A phenylalanine in a loop of the cyanobacterial endoribonuclease YbeY nestles against valine and methionine side chains of a 72-residue, three-helix minibinder. The site around it mixes aromatic rings with acidic side chains.

The target, YbeY: MQPVLECEIFVENASGLELPELAIAPWENHLQRWLPELTAALPPADGYELTLRFTTDAEIHNLNHQYRHKDQPTDVLSFAALEDNFASPLPPGEPLYLGDIIVSVETAQRQAQERQHSLQTELGWLVSHGLLHLLGWDHPDEARLIEMLDRQAVLLRNVQLIP

The starting binder: MSDDDRRALAILLAILWLAQYRYLTALAQRAGERRIERKRRRYERVLEVAPRMSIDDARELAERYERRVARR

In silico complex, binder last:
């Protein structure tokens, strides 16, 4: 099942910043390497599609406000597409849309500085965290959070975003 | 109408808005015609199904939807 996973990754830079860390092709490659490692969480489909959107504090706050049920800050949002709840057979060759990972670059810059690592590393942590949430991972307690962070570390090492 | 029902209906509306957002951002980013058409069809499917969804299904969907990425 795993040797060929058809993934269409769309990376958008809506942050208004032109930074090497936001280059589209590396992020498409990272996500294409990560998805096969997470196939147990994927519904069966001929292929998959997702969007990674780098954005501003303003946009992510607006999105978080519209969809919040908790009054907590956020640096990354995941919006699952939940297409299985809107059941129709997909047209042949149409990928299953997994949803959107949305990251505030401005918040990522501040967090990278606070945590004393590169923006590229910080974006890796945020994007991988958003990906796991998109696929249904959750951390209701400390033990589950540690499990998520451990899985994220494996993903980041696979693409050399951490040592 | 209960608070849980109100919350579920609000989330169903948010899902509809999100499907539209996906379509409009694909247009704004000048995505290829195929990708724009996929997003339009996905939006149309939500428009077709959402009004017919039972309240129990809407609650279940709302629970799946409410996951948010916490700060690390």
């Amino acid at each position: 099942m795993q040797p060929v996973l058809e993934c269409e990754i769309f990376v958008e830079n809506a942050s208004g910043l032109e930074l090497p860390e936001l280059a589209i092709a590396p992020w498409e490659n990272h996500l294409q390497r990560w998805l096969p490692e997470l196939t147990a969480a994927l519904p069966p489909a001929d292929g998959y599609e997702l969007t990674l959107r780098f954005t501003t504090d303003a946009e992510i706050h607006n999105l978080n406000h519209q969809y919040r049920h908790k009054d907590q800050p956020t640096d990354v949002l995941s919006f699952a597409a939940l297409e299985d709840n809107f059941a129709s057979p997909l047209p042949p060759g149409e990928p299953l849309y997994l949803g959107d990972i949305i990251v505030s670059v401005e918040t990522a810059q501040r967090q990278a500085q606070e945590r004393q690592h590169s923006l590229q590393t910080e974006l890796g942590w945020l994007v991988s965290h958003g990906l796991l949430h998109l696929l249904g991972w959750d951390h209701p307690d400390e033990a589950r959070l540690i499990e998520m962070l451990d899985r994220q570390a494996v993903l980041l090492r696979n693409v050399q975003l951490i040592p | 109408m209960s608070d849980d029902d109100r919350r579920a209906l609000a989330i169903l509306l948010a899902i509809l808005w999100l499907a539209q957002y996906r379509y409009l951002t694909a247009l704004a980013q000048r995505a290829g015609e195929r990708r724009i058409e996929r997003k339009r069809r996905r939006y149309e499917r939500v428009l077709e199904v959402a009004p017919r969804m039972s309240i129990d299904d809407a609650r279940e969907l709302a629970e799946r939807y409410e996951r948010r990425v916490a700060r690390r």

Every structure and every change in binding here is a computational prediction, unconfirmed by measurement. Each step makes one or more swaps in the running best, initially the starting binder, and only improvements carry forward.

What does R38K do to the binder's affinity? It lowers the predicted affinity. In helix 2, Arg38 forms salt bridges with target Glu8 and Glu49 and rests against Glu94 and Pro95. The lysine variant has no reliable pose, suggesting that positive charge alone is not enough.

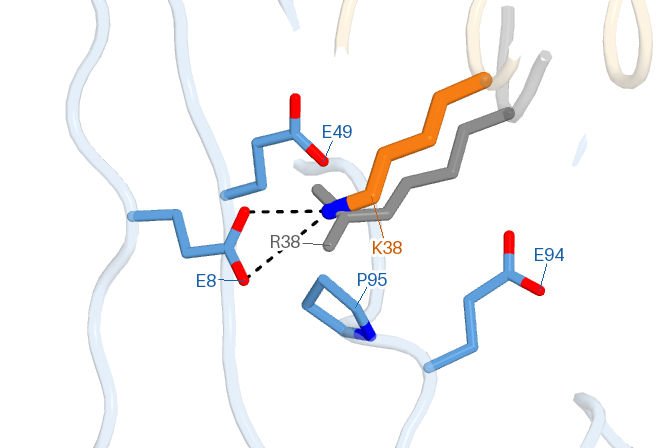
R38K beside target Glu8, Glu49, Glu94 and Pro95, with the old side chain gray, the new orange and the target's residues blue. These views use one predicted model apiece and draw its polar contacts as dashes; the text counts only contacts that most of the models share.

Would R68A with R72Q hurt how the binder sticks? No, they are predicted to help greatly, and both stay. Binder position 68 only grazes the target either way. Terminal Arg72 pairs with target Glu122 but lies near the like-charged Arg115. In a shifted pose, Gln72 hydrogen-bonds to the target's Ser78 backbone and meets Leu77 and His133. Relief of repulsion may contribute, though the swaps arrive together.

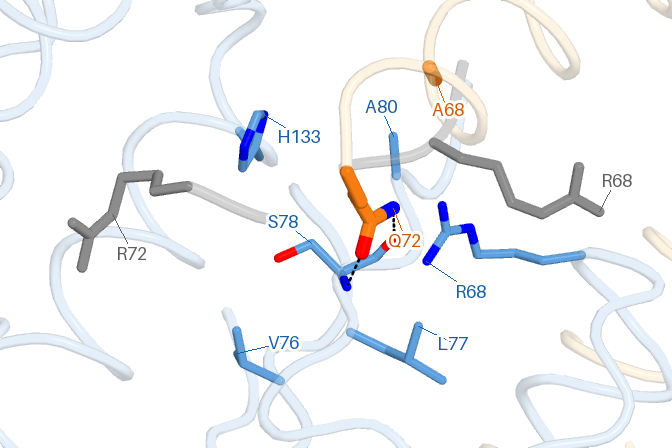
R72Q and R68A near target Leu77, Ser78 and His133, with the old binder laid onto the new pose.

In the model, do I15V and L61P tighten or loosen the complex? They loosen it greatly. Val15 still reaches target Phe86, but Pro61 largely gives up leucine's contact with target Leu82, Asn85 and Phe86. Proline lacks a backbone amide hydrogen and may also disturb helix 3.

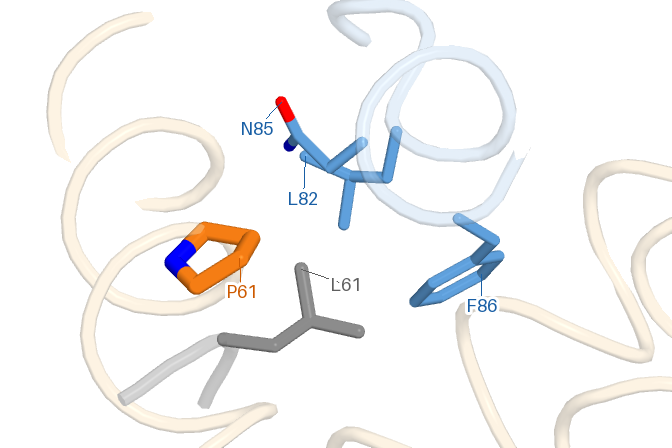
L61P beside target Leu82, Asn85 and Phe86.

With Q29S and Q72R, is binding tightened or loosened? Loosened, by the look of the model. Ser29 retains contact with target Glu12, while Arg72 exchanges glutamine's contacts for a salt bridge to target Asp75. Binder Ala14 also leaves target Tyr67. Either swap could be responsible.

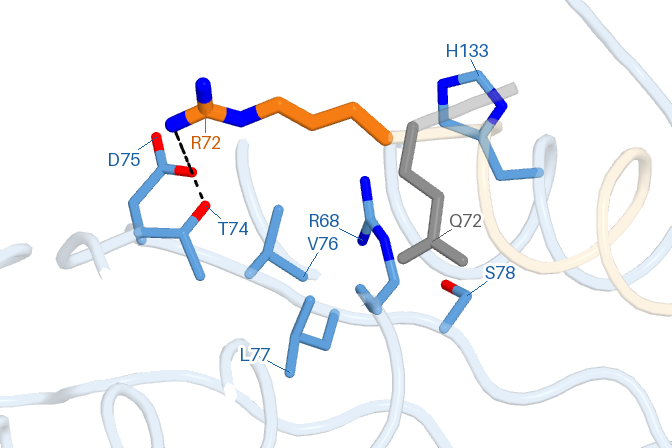
Q72R near target Asp75, Ser78 and His133.

What is the verdict on A14L? Unfavorable, with much weaker predicted binding. Ala14 in helix 1 sits against target Tyr67, and the leucine variant cannot be placed with confidence. The bulk may be awkward in this particular design, but no new contacts are available to show why.

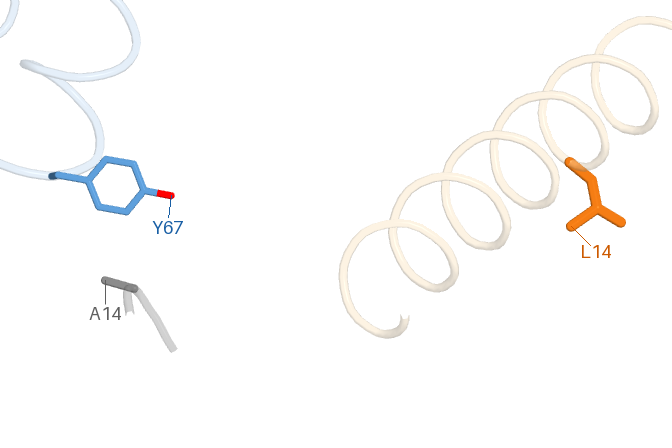
A14L beside target Tyr67, with the variant laid onto the earlier pose.

If the binder carries R35H, does binding get stronger? Yes, it is predicted to, and His35 is kept. Both side chains lie against target Phe10, whose ring may suit a compact aromatic neighbor. Elsewhere, binder Arg34 gains a salt bridge to target Glu8, and binder Lys39 settles against target Tyr97.

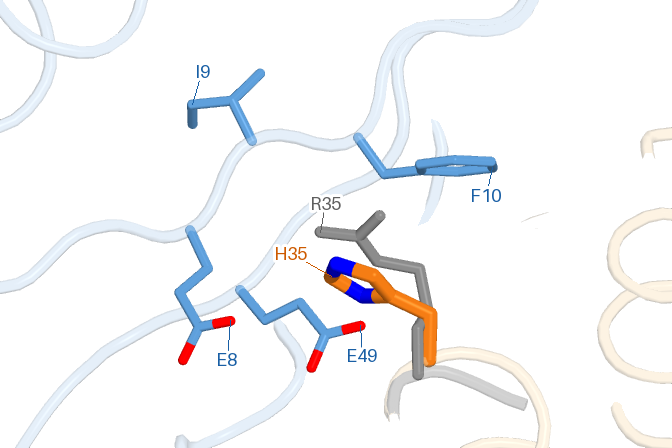
R35H near target Glu8, Phe10 and Glu49.

What do A31S and R64E do to affinity? They lower it in the model. Ser31 keeps the loop's contact with target Phe10. In helix 3, Glu64 still meets target Leu82 and Asn85 but loses arginine's salt bridge to Asp84. Placing an acid near an acid is a plausible cost.

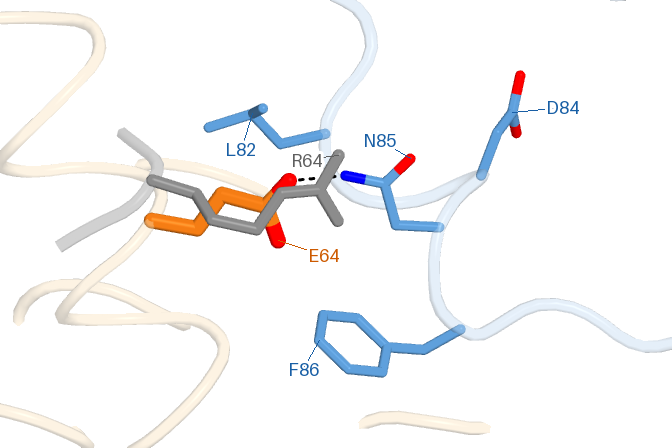
R64E beside target Leu82, Asp84 and Asn85.

Would Y21F together with A31S and R64E hurt? Yes, the combination is predicted to hurt. Lacking a hydroxyl, Phe21 loses hydrogen bonds to target Arg53 and Glu59. Ser31 stays on target Phe10, while Glu64 loses the links to target Asp84 and Asn85. Those two swaps already fare worse without Y21F, so it need not be the cause.

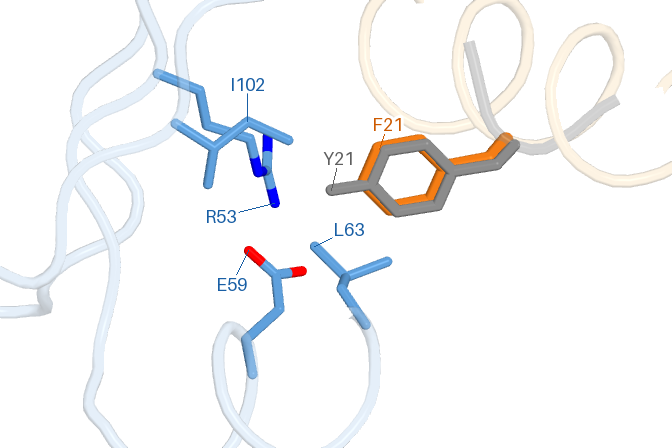
Y21F among target Arg53, Glu59 and Leu63.

Do A14L and Y21F tighten or loosen the modelled complex? They loosen it. Leu14 leaves target Tyr67 and only brushes Gln66 and His69. Phe21 lies against target Leu63 and Phe79 without tyrosine's hydrogen bonds. Given its earlier result alone, A14L is the likelier cause.

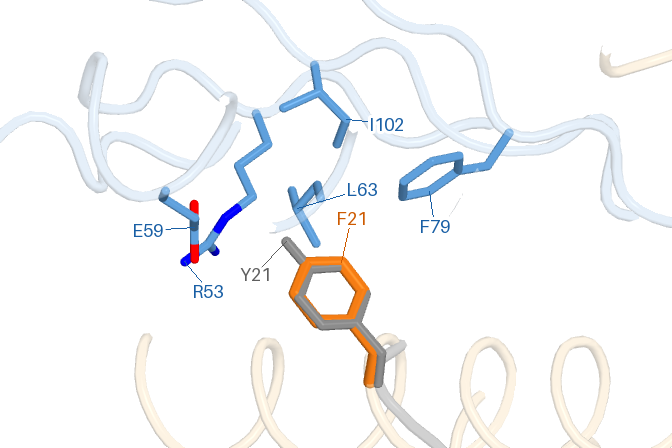
Y21F with target Arg53, Glu59, Leu63 and Phe79.

With L18V and Q72R, is binding tightened or loosened? Greatly loosened, according to the prediction. Val18 still touches target Tyr67 and Phe79. Arg72 abandons target Ser78 and His133 for Glu122, again close to the positive Arg115. That repulsion may matter, though the shorter valine could contribute.

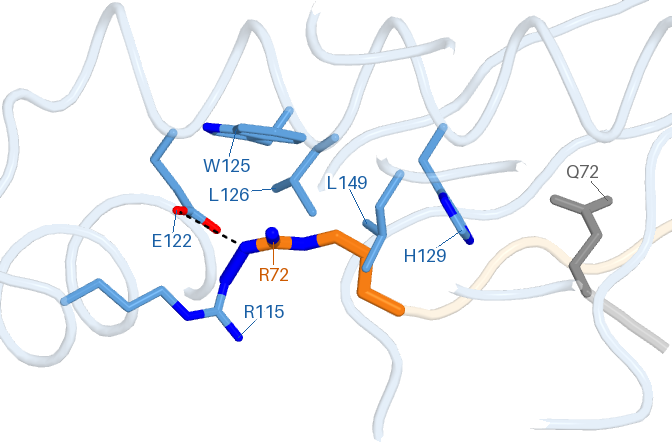
Q72R near target Arg115, Glu122 and His129, with the old binder laid onto the new pose.

What is the verdict on Q72K? Strongly unfavorable for predicted binding. Lys72 pairs with target Asp75 but approaches Arg115 and loses glutamine's hydrogen bonds to target Arg68 and Ser78. This lone swap suggests that a long, positive side chain draws the binder's tail into a poorer arrangement.

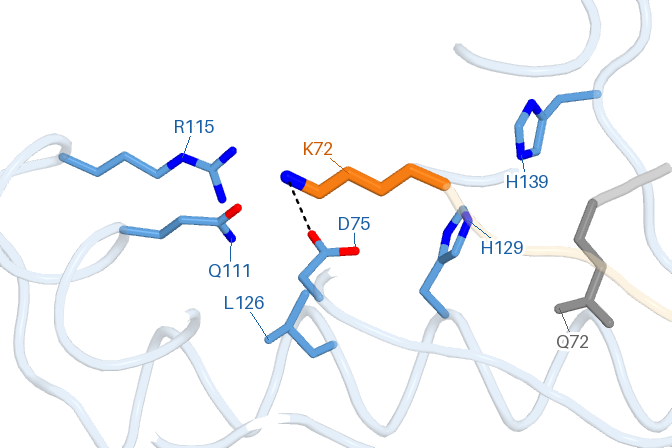
Q72K near target Asp75, Arg115 and His129, with the old binder laid onto the new pose.

If the binder carries R38P, R42K and V69I, does binding strengthen? No, it is expected to weaken sharply. Arg42 bridges to target Glu49, Glu83 and Glu94, whereas Lys42 pairs with Asp84. Pro38 forfeits arginine's salt bridges and may bend helix 2, while Ile69 loses target Phe79. The pose shifts, and the effects cannot be separated.

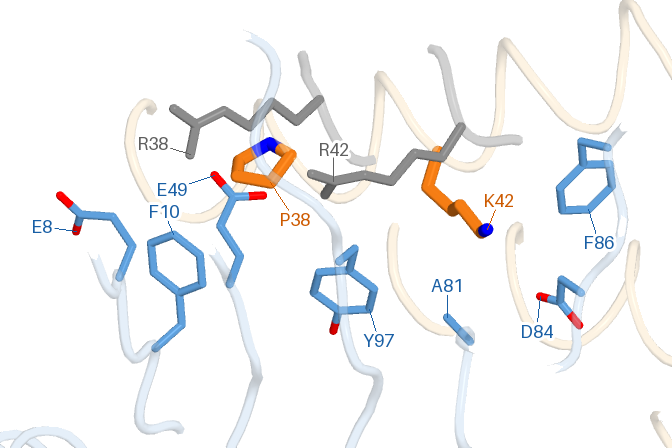
R42K and R38P near target Glu8, Phe10, Glu49 and Asp84.

What do A14L, I15V and R22Y do to affinity? They lower the computed affinity greatly, and no dependable pose emerges. In the running best, Ala14 meets target Tyr67, Ile15 meets target Phe86, and Arg22 engages target Asp100 and the Phe79 backbone. Tyrosine cannot replace that salt bridge, but A14L has also hurt alone.

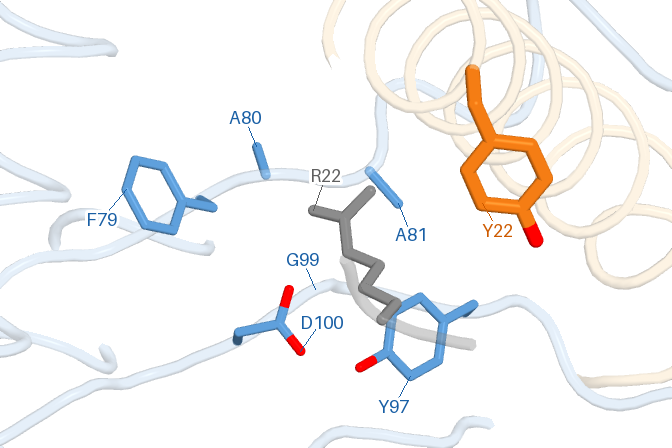
R22Y near target Phe79, Tyr97 and Asp100, with the variant laid onto the earlier pose.

Would R42Q with R45K hurt? Yes, the predicted loss is large. Both arginines form salt bridges with target Glu83 and Glu94. Gln42 merely touches target Glu83, and Lys45 lies against target Phe86. This acidic patch seems to favor arginine's broad, charged tip.

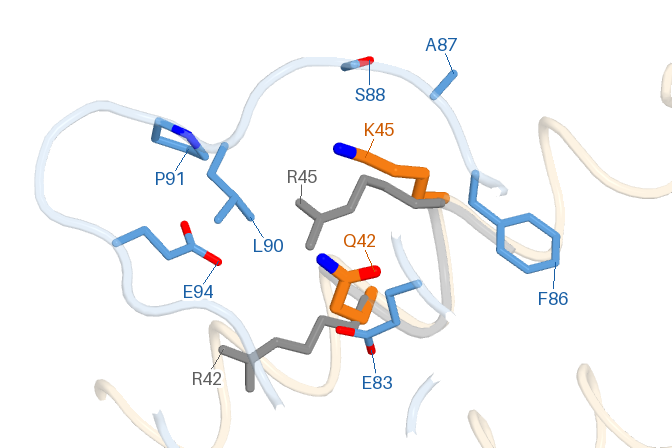
R42Q and R45K near target Glu83, Phe86 and Glu94.

Does Y21F alone tighten or loosen the complex? Neither, as modelled binding is about the same, and Tyr21 stays. Phe21 loses the hydrogen bonds yet rests against target Arg53, Glu59 and Leu63. The hydroxyl appears dispensable while the ring remains.

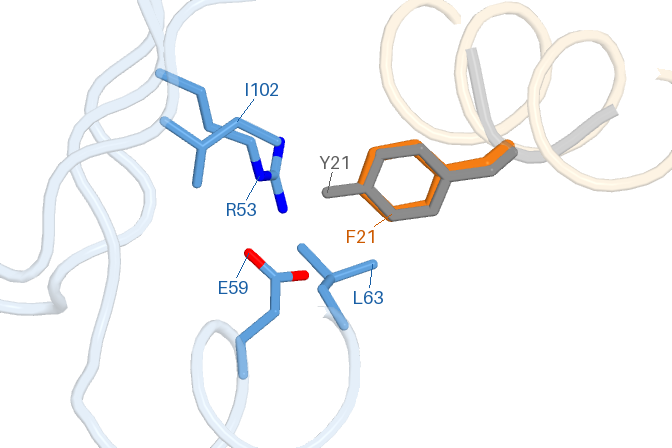
Y21F beside target Arg53, Glu59, Leu63 and Ile102.

With A31M and R38K, is binding tightened or loosened? Much loosened, going by the model. Met31 reaches target Glu12 as well as Phe10. Lys38 keeps the salt bridges but leaves target Pro95, whose backbone also loses its hydrogen bond from binder Arg42. These changes do not fully explain so large a drop.

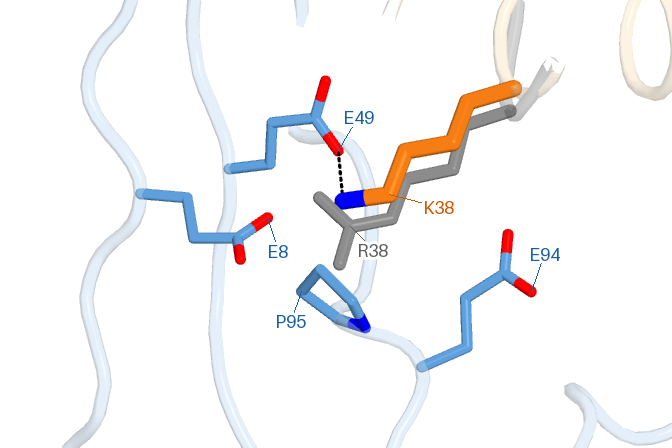
R38K with target Glu8, Glu49, Glu94 and Pro95.

What is the verdict on W17S with E48D? Favorable, with stronger predicted binding, so both carry forward. In helix 1, bulky Trp17 only skims target Gln66 and Tyr67, whereas little Ser17 hydrogen-bonds to both. Binder position 48 has no lasting target contact, making serine the likelier contributor, though it is not tested alone.

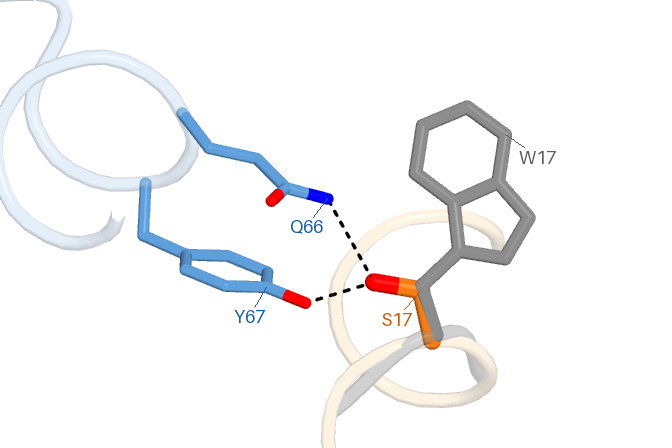
W17S beside target Gln66 and Tyr67.

If the binder carries R38H, does binding get stronger? No, predicted binding stays about the same, and Arg38 remains. Histidine replaces the salt bridges to target Glu8 and Glu49 with a hydrogen bond and close contact to Glu49. Salt bridges from this position therefore seem optional.

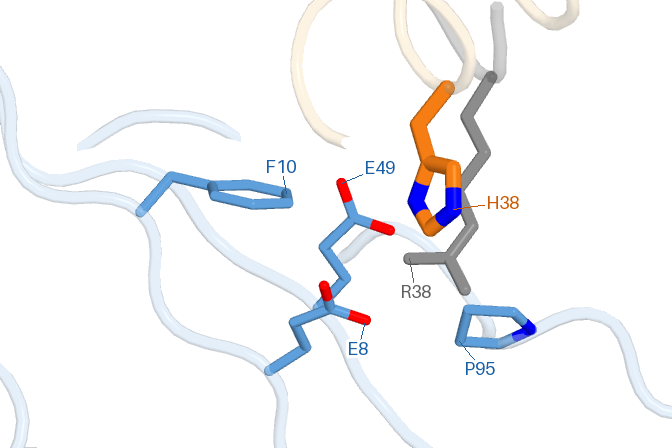
R38H near target Glu8, Phe10 and Glu49.

What do A14L, G32P and K39Q do to affinity? They raise it in the model, and all are kept. Leu14 now rests on target Tyr67. Pro32 adds contact with target Phe10 and may stiffen the binder's loop. Gln39 keeps a hydrogen bond to target Tyr97 but loses that to Thr51. Leucine's effect apparently depends on the surrounding sequence, and no single swap earns the credit.

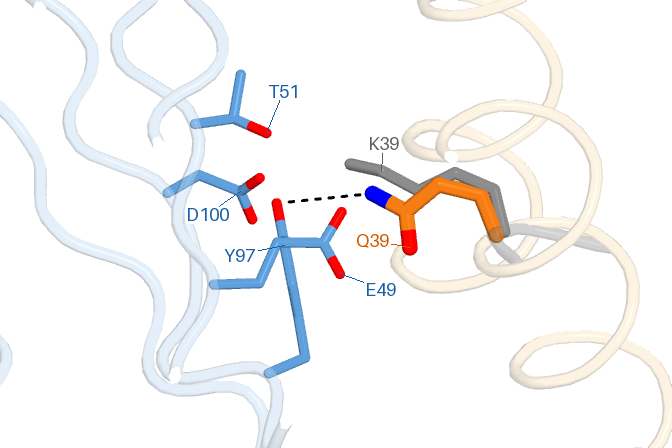
K39Q near target Glu49, Thr51 and Tyr97.

The best design overall carries A14L, W17S, G32P, R35H, K39Q, E48D, R68A and R72Q. It is predicted to bind far better than the start, with a confidently modelled interface.

Its sequence: MSDDDRRALAILLLILSLAQYRYLTALAQRAPERHIERQRRRYERVLDVAPRMSIDDARELAERYERAVARQ

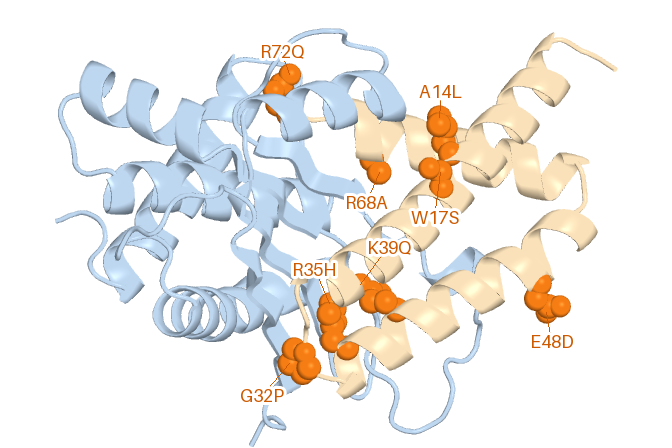
The final complex, with the target pale blue, the binder pale orange and side chains that differ from the start as orange spheres.

The predictions favor binder arginines facing the target's acids: Arg42 and Arg45 at Glu83 and Glu94, Arg22 at Asp100, and Arg64 at Asp84, although each is changed only alongside other swaps. Nonpolar side chains cover the target's rings, with binder Leu18 on Tyr67 and Phe79, and binder Ile15, Val46, Val49, Met53 and Leu61 around Phe86. Target Phe10 suits binder His35 and Pro32. On the binder, position 17 appears to prefer a small hydrogen-bonding side chain, 21 accepts tyrosine or phenylalanine, and 38 accepts arginine or histidine. Neutral glutamine is favored at 72, even though it is not among the final pose's main contacts.

The predictions disfavor positive charge at binder position 72, lysine at 38 and, probably, proline within the helices. Leucine at 14 calls for caution, since it appears in an improved design only alongside G32P and K39Q, with W17S and E48D already in place.